# Side-chain swaps in a minibinder against MraZ

The starting design was a 91-residue helical minibinder, modelled with its second and third helices against the transcriptional regulator MraZ from Pseudoalteromonas atlantica. Every structure and binding outcome here was computed, not measured.

Target sequence: MFRGANAINLDVKGRVTIPTKYRQSLLDDCQGQLVCTIDTQQPCLLLYPLPEWEEIELKLSRLSSMNPHERRLQRLLLGYATEGEMDKSGRFLLTAPLREHAHLDKQIMLVGQLNKFEIWDHSVWQQQIQQDVATEQEAAFELTERLQDFSL

Starting binder: SLPRIVRTAIRIMRAIFRALKRRFGGQALDELENLEAETMAGLEDMEEDAAEREASSSGQQRQALAELIAAEAKFVADLLEQLEAFLRRNQ

Predicted structure:
Amino acid sequence: MFRGANAINLDVKGRVTIPTKYRQSLLDDCQGQLVCTIDTQQPCLLLYPLPEWEEIELKLSRLSSMNPHERRLQRLLLGYATEGEMDKSGRFLLTAPLREHAHLDKQIMLVGQLNKFEIWDHSVWQQQIQQDVATEQEAAFELTERLQDFSL
Amino acid sequence: SLPRIVRTAIRIMRAIFRALKRRFGGQALDELENLEAETMAGLEDMEEDAAEREASSSGQQRQALAELIAAEAKFVADLLEQLEAFLRRNQ
């Protein structure tokens, strides 16, 4: 299971160096074979070990062609999906369409999400976290006020 | 020669990272290991490209490799600035 956020620098060819702490698990479990695609709801990429992607791909193959939303999901997730292998230096290439989708510049955040990773532009990640914290603080403040009024 | 200069830099940087890794643990060591991996991979790319440039007889290919090596050198230099910042944060 993957945890933690790591600031990583894209090299001159658009490769991400996978943190050393994940490498042995990725080599043991999927021989360094990974699939990168877009997230349809967030401005980030999703990076899966190949076996995990194959399970998702099977589920996608069973979506109804009669449901426009399900067809759209298939088109986006499968259409952007790029299979690759981590090189001997632990690097994985992010193609230009993928980098363009997430607006990746020179620094990215690689975020462990249990069975996969998310890849965010560093600046976008910082802004998203600040917005999420502010939203949770506002929701907590409103809830506290409602509880005080209710208790009174 | 440039390949020899880069090989020397690789040996020096390996020794530096080896010494630094003994001083840190936890998340700081994770950050240091990530910087090490990126820096060493960048230097190895520079060594390979410099050797390829030295062996090339095409003037156009030699110029393209020179530009690539310059970009790789900037990438490594930026990582060394990040290493300096890391050391300031964790002194």

Along binder helix 2, Asp30 formed a salt bridge with target Lys21, and Asn34 hydrogen-bonded to target Asn6 while resting on Pro19. Binder Glu38 hydrogen-bonded to target Asn9, including its backbone, and touched Thr17. Binder Ala41 lay against target Arg91, and binder Asp45 paired with target Arg15 and Arg91, despite the nearby Asp11.

From helix 3, Phe75, Leu79 and Gln82 converged on target Asn9, with Phe75 also touching target Asp11. Binder Lys74 sat near target Lys106.

## Design 1: Ala9Ile/Leu32Ala/Phe75Glu

Ala9Ile/Leu32Ala/Phe75Glu left predicted affinity about level, so the start remained the running best. Binder positions 9 and 32 had no stable target contact. Glu75 gave up target Asn9 and brought a negative charge near Asp11, but touched target Val12 and hydrogen-bonded to its backbone. These gains and losses may have cancelled.

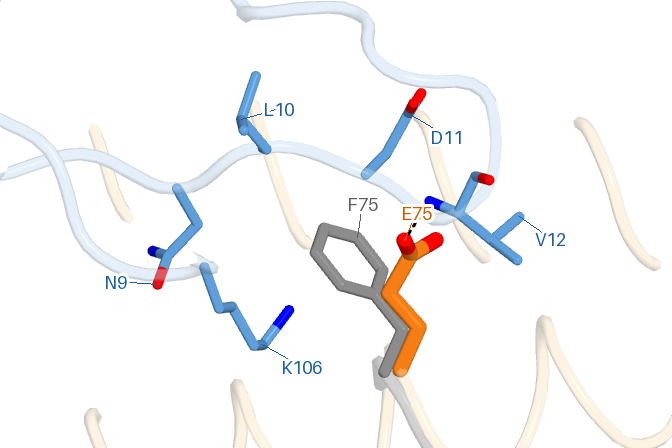
Phe75Glu, with the old side chain in gray, the new one in orange, and target Asn9, Leu10, Asp11, Val12 and Lys106 in blue. The close-ups each come from a single predicted structure, whose polar contacts are dashed; the text goes by what most predictions agree on, which may be fewer bonds.

## Design 2: Ala41Arg/Leu68Met/Phe75Ile

With Ala41Arg/Leu68Met/Phe75Ile, predicted affinity fell sharply, and the swaps were dropped. The binder could no longer be placed reliably. Ala41 had rested on target Arg91, so an arginine there may have been repelled, but its effect cannot be separated from the two helix 3 swaps.

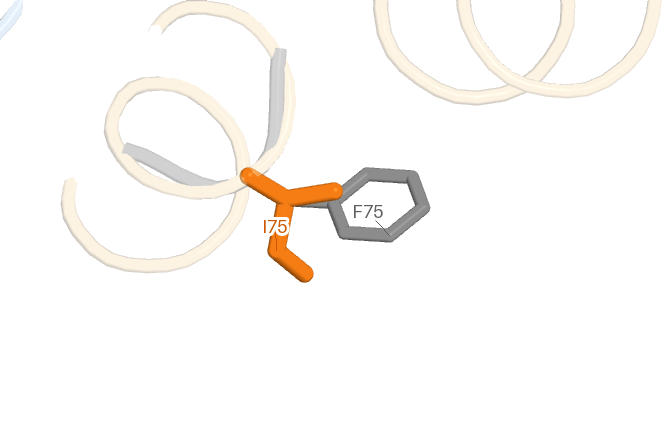
Phe75Ile, with the earlier binder superimposed on the new pose.

## Design 3: Ala71Tyr

Ala71Tyr alone gave a much poorer predicted binder and was discarded. Alanine had only grazed target Val12, whereas tyrosine packed against it. However, binder Phe75 lost target Asn9 and Asp11, and binder Leu79 also lost Asn9. The larger ring probably bought its own contact by displacing its helix 3 neighbours.

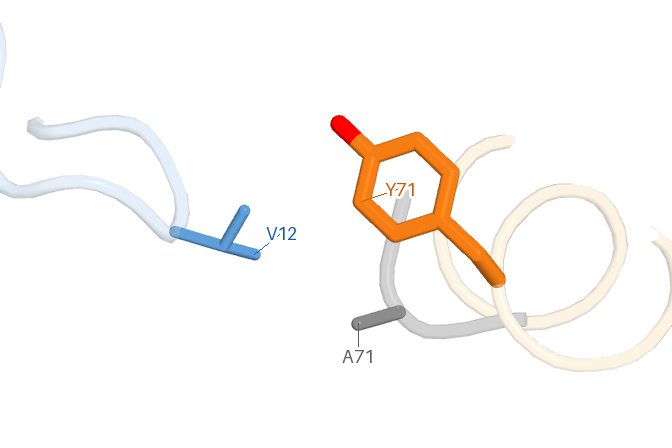
Ala71Tyr beside target Val12.

## Design 4: Glu38Trp/Glu72Thr

Glu38Trp/Glu72Thr was expected to bind about as well as the start and was not kept. Trp38 retained packing and a backbone hydrogen bond with target Asn9, which may explain why so large a change was tolerated. Thr72 made no lasting contact. New polar contacts with target Lys88, Ser89 and Arg91 perhaps offset the loss of the binder's Asp30 salt bridge and Phe75 packing.

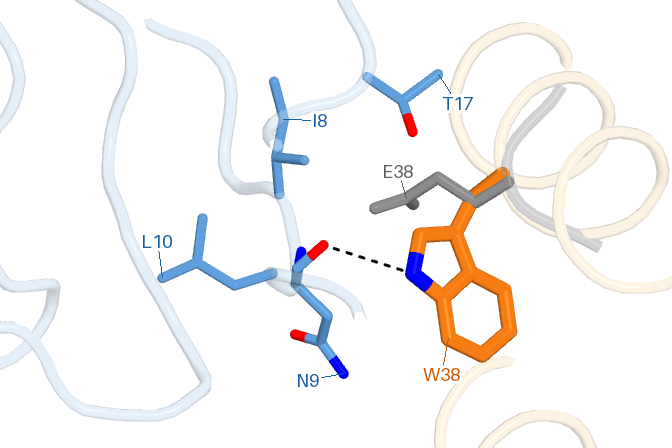
Glu38Trp with target Ile8, Asn9, Leu10 and Thr17.

## Design 5: Ala41Tyr

Predicted affinity rose slightly with Ala41Tyr, which became the running best. Alanine had touched only target Arg91. Tyrosine also reached target Thr17 and Ser89 and hydrogen-bonded to the Ser89 backbone, although binder Glu38 lost its contact with Thr17. A ring with a polar tip seemed to suit this polar patch, offering both packing surface and a hydrogen bond.

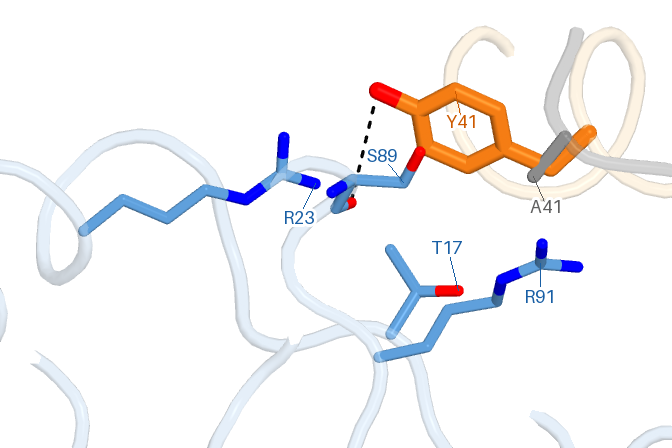
Ala41Tyr among target Thr17, Arg23, Ser89 and Arg91.

## Design 6: Asn34Tyr/Glu38Arg/Tyr41Asp

Asn34Tyr/Glu38Arg/Tyr41Asp was expected to reduce affinity greatly and was set aside. No dependable binding mode emerged. The replaced residues had hydrogen-bonded to target Asn6, Asn9 and Ser89, respectively, so helix 2 plausibly lost too much anchoring at once.

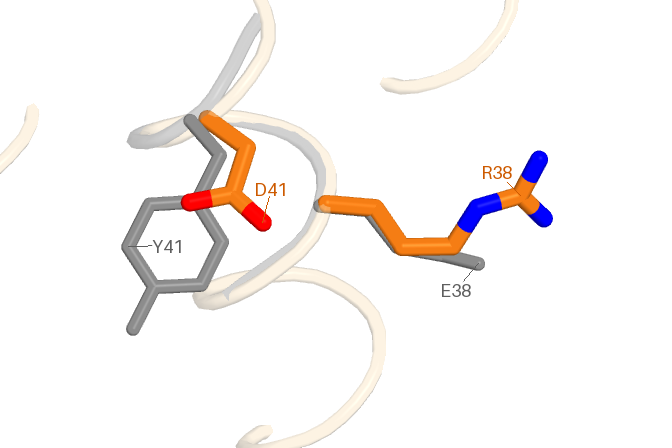
Tyr41Asp and Glu38Arg, with the earlier binder overlaid on the new pose.

## Design 7: Tyr41Ala/Glu52Gln/Ala55Gln

Tyr41Ala/Glu52Gln/Ala55Gln was a poorer predicted binder, leaving design 5 in place. Ala41 kept target Arg91 but gave up Thr17 and Ser89, while binder positions 52 and 55 never engaged the target steadily. Losing the tyrosine probably contributed, though the glutamines were not tested separately.

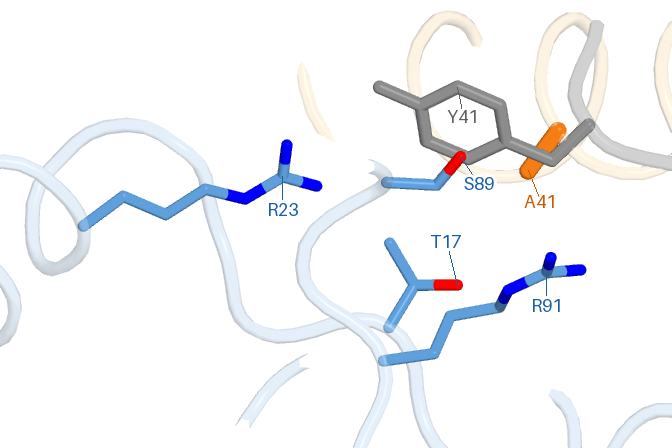
Tyr41Ala with target Thr17, Arg23, Ser89 and Arg91.

## Design 8: Glu44Asp

Glu44Asp made little difference to predicted affinity and was not carried forward. The swap shortened the side chain while preserving its charge, and neither version held a target contact. Binder Tyr41 lost its packing against target Arg91, apparently at little cost.

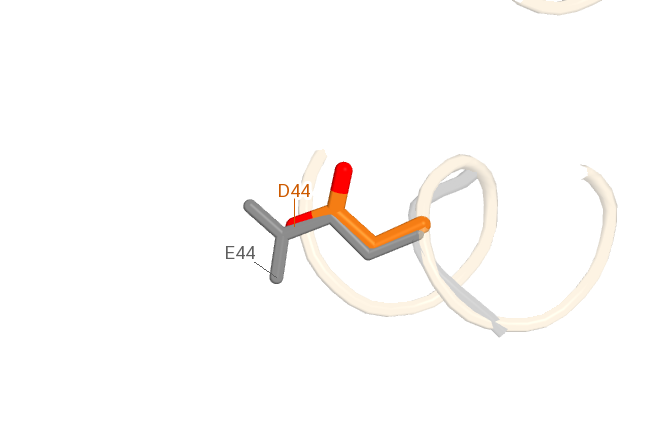
Glu44Asp on the binder.

## Design 9: Ala9Ile/Tyr41Ala/Gly42Asp

Predicted affinity fell steeply with Ala9Ile/Tyr41Ala/Gly42Asp, so design 5 stayed ahead. The binder's placement became uncertain. Ala9Ile and Tyr41Ala had each appeared in designs with milder outcomes, which cast suspicion on Gly42Asp or the combination. Gly42 had no stable target contact, but there may have been little room for a charged side chain there.

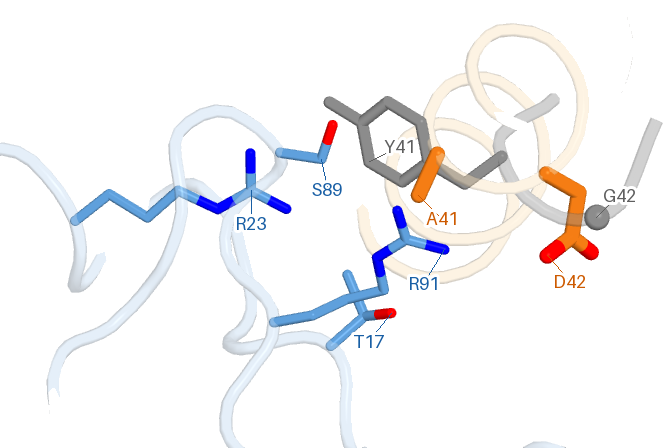
Tyr41Ala and Gly42Asp with target Thr17, Arg23, Ser89 and Arg91.

## Design 10: Ala37Glu/Glu38Gln/Ala71Trp

Ala37Glu/Glu38Gln/Ala71Trp was expected to be a far weaker binder and was dropped. The model found no convincing arrangement. Previously, binder Ala37 had brushed target Thr17 and Arg23, Glu38 had held target Asn9, and Ala71 had rested on target Val12. Bulk at position 71 echoed design 3, although any of these swaps could have contributed.

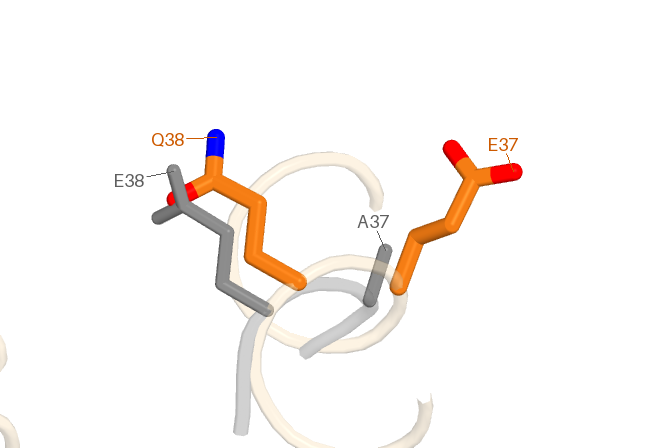
Glu38Gln and Ala37Glu, with the earlier binder aligned to the new pose.

## Design 11: Tyr41Ala/Ala51Glu/Lys74Glu

Tyr41Ala/Ala51Glu/Lys74Glu was a better predicted binder and replaced design 5 as the running best. Ala41 again touched only target Arg91, and binder Glu38 regained target Thr17. Neither new glutamate made a persistent contact, but replacing Lys74 removed a positive charge near target Lys106. Relief of that repulsion may have outweighed losing the tyrosine, though Lys74Glu was never tested alone.

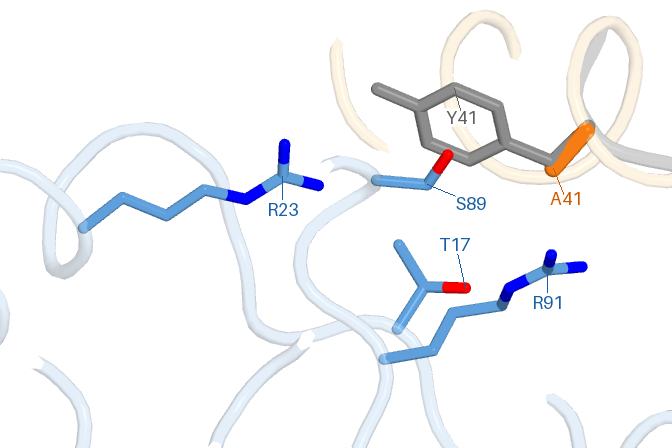
Tyr41Ala beside target Thr17, Arg23, Ser89 and Arg91.

## Design 12: Met40Gln/Gln61Arg

Met40Gln/Gln61Arg was expected to enhance affinity, and this design became the running best. Neither position 40 in helix 2 nor position 61 in helix 3 held a target contact before or after, so the contacts did not explain the gain.

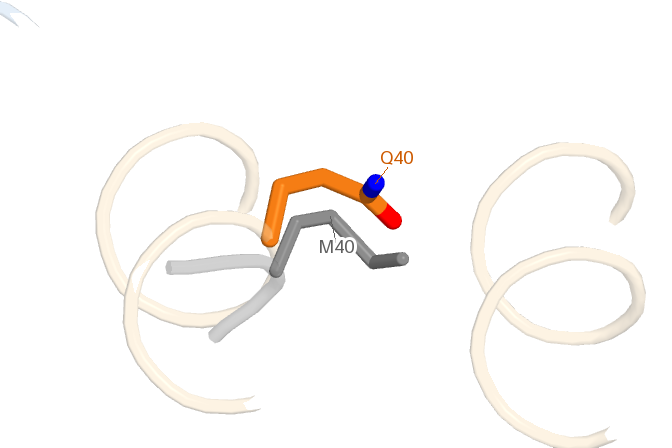
Met40Gln on the binder.

## Design 13: Asp30Tyr/Glu38Leu/Phe75Tyr

Asp30Tyr/Glu38Leu/Phe75Tyr produced a large fall in predicted affinity and was discarded. The complex was too uncertain to interpret. Tyrosine at 30 could not preserve the salt bridge to target Lys21, and a leucine side chain at 38 could not hydrogen-bond to target Asn9. Both losses were plausible causes, with the role of Tyr75 unresolved.

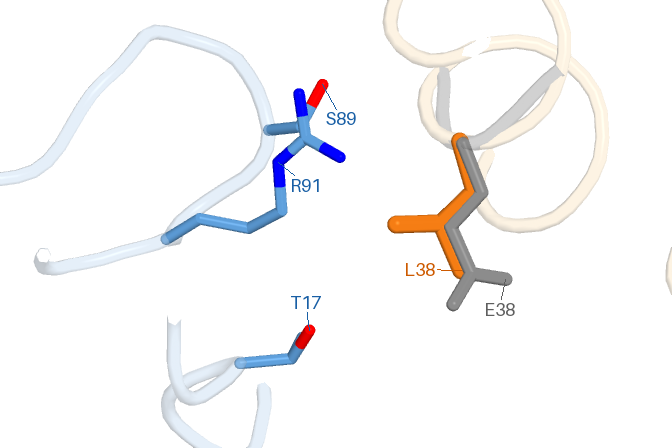
Glu38Leu with target Thr17, Ser89 and Arg91, with the earlier binder superimposed on the new pose.

## Design 14: Asn34Asp/Gln40Ile

Asn34Asp/Gln40Ile was a much poorer predicted binder than design 12, which stayed the running best. No reliable docking position was found. Aspartate resembles asparagine in shape but carries a charge and lacks its hydrogen-bond donor, which may have broken the link to target Asn6. Gln40 had no stable target contact, but an effect of isoleucine there could not be excluded.

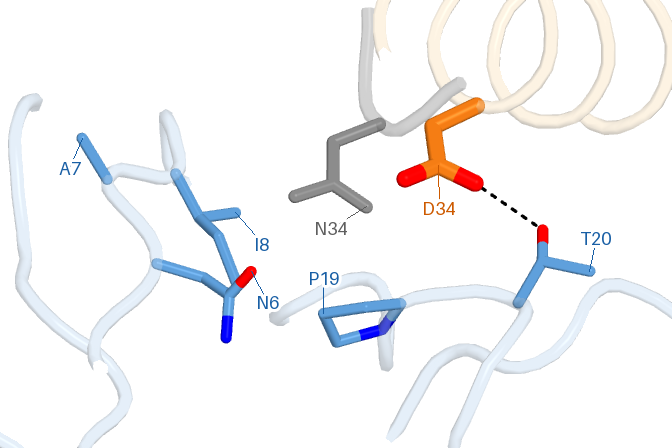
Asn34Asp with target Asn6, Ala7, Ile8, Pro19 and Thr20.

## Design 15: Phe75Asn

Predicted affinity fell with Phe75Asn, so phenylalanine was retained. Its ring had covered target Asn9 and Asp11, whereas asparagine touched only target Val12. Asn75 also lacked the backbone hydrogen bond made by Glu75 in design 1, suggesting that the lost packing went uncompensated here.

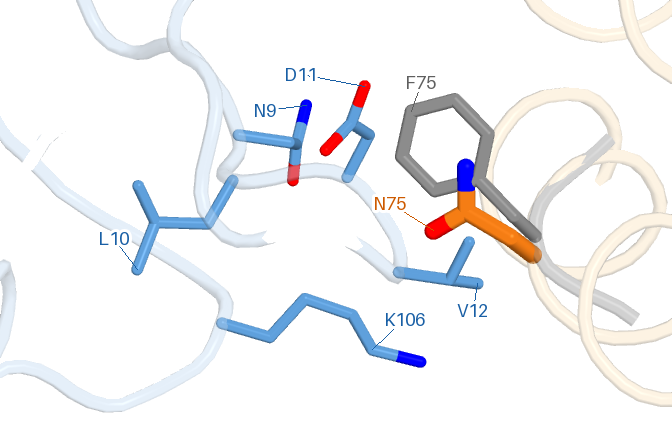
Phe75Asn with target Asn9, Leu10, Asp11, Val12 and Lys106.

## Design 16: Asn34Asp/Phe75Glu

Asn34Asp/Phe75Glu was expected to be a much weaker binder and was not kept. Asp34 left target Asn6 and Pro19 to hydrogen-bond with Thr20, while Glu75 again bonded to the target Val12 backbone. Despite new contacts further along helix 2, binder Asp30 lost its salt bridge and Glu38 lost its hydrogen bonds to target Asn9. Since Phe75Glu had been tolerated in design 1, Asn34Asp was the likelier cause.

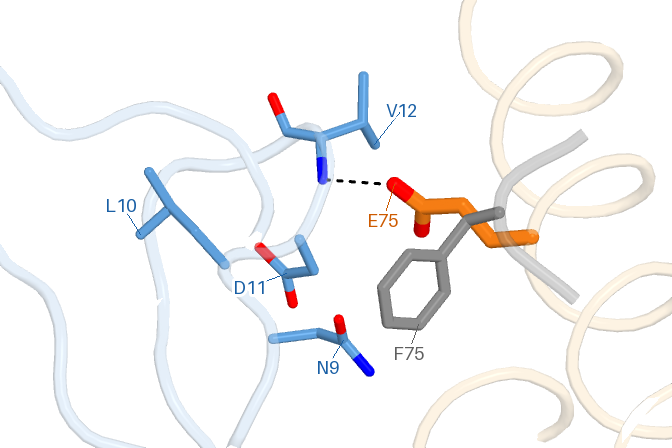
Phe75Glu with target Asn9, Leu10, Asp11 and Val12.

## Met40Gln/Ala51Glu/Gln61Arg/Lys74Glu

Design 12 was the overall best, a far better predicted binder than the start, with a confidently modelled interface. It carried Met40Gln/Ala51Glu/Gln61Arg/Lys74Glu, with position 41 back to alanine. None of the new side chains held a steady target contact, and the original hydrogen bonds and salt bridges survived.

Final binder: SLPRIVRTAIRIMRAIFRALKRRFGGQALDELENLEAETQAGLEDMEEDAEEREASSSGQRRQALAELIAAEAEFVADLLEQLEAFLRRNQ

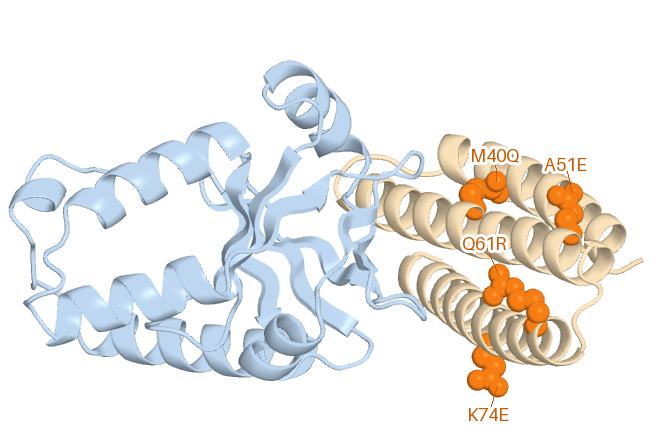
The final complex, with the target in pale blue, the binder in pale orange, and side chains that differ from the start as orange spheres.

## What MraZ wants from a binder

The predictions favored a largely polar helix 2 face: Asp30 against target Lys21, a neutral Asn34 against target Asn6 and Pro19, and Asp45 against target Arg15 and Arg91. Target Asn9 was the hub, hydrogen-bonded by binder Glu38 and Gln82 and covered by binder Phe75 and Leu79. Tryptophan at 38 and glutamate at 75 were tolerated in designs 4 and 1, where each bonded to the target backbone. Position 41 accepted alanine, with tyrosine slightly ahead as a single swap.

The predictions also favored a small residue at 71 and, less certainly, no positive charge at 74 near target Lys106. They argued directly against tyrosine at 71 and asparagine at 75. On the weaker evidence of combined swaps, they also disfavored aspartate at 34 or 42, charged residues at 41, and replacing several polar anchors at once.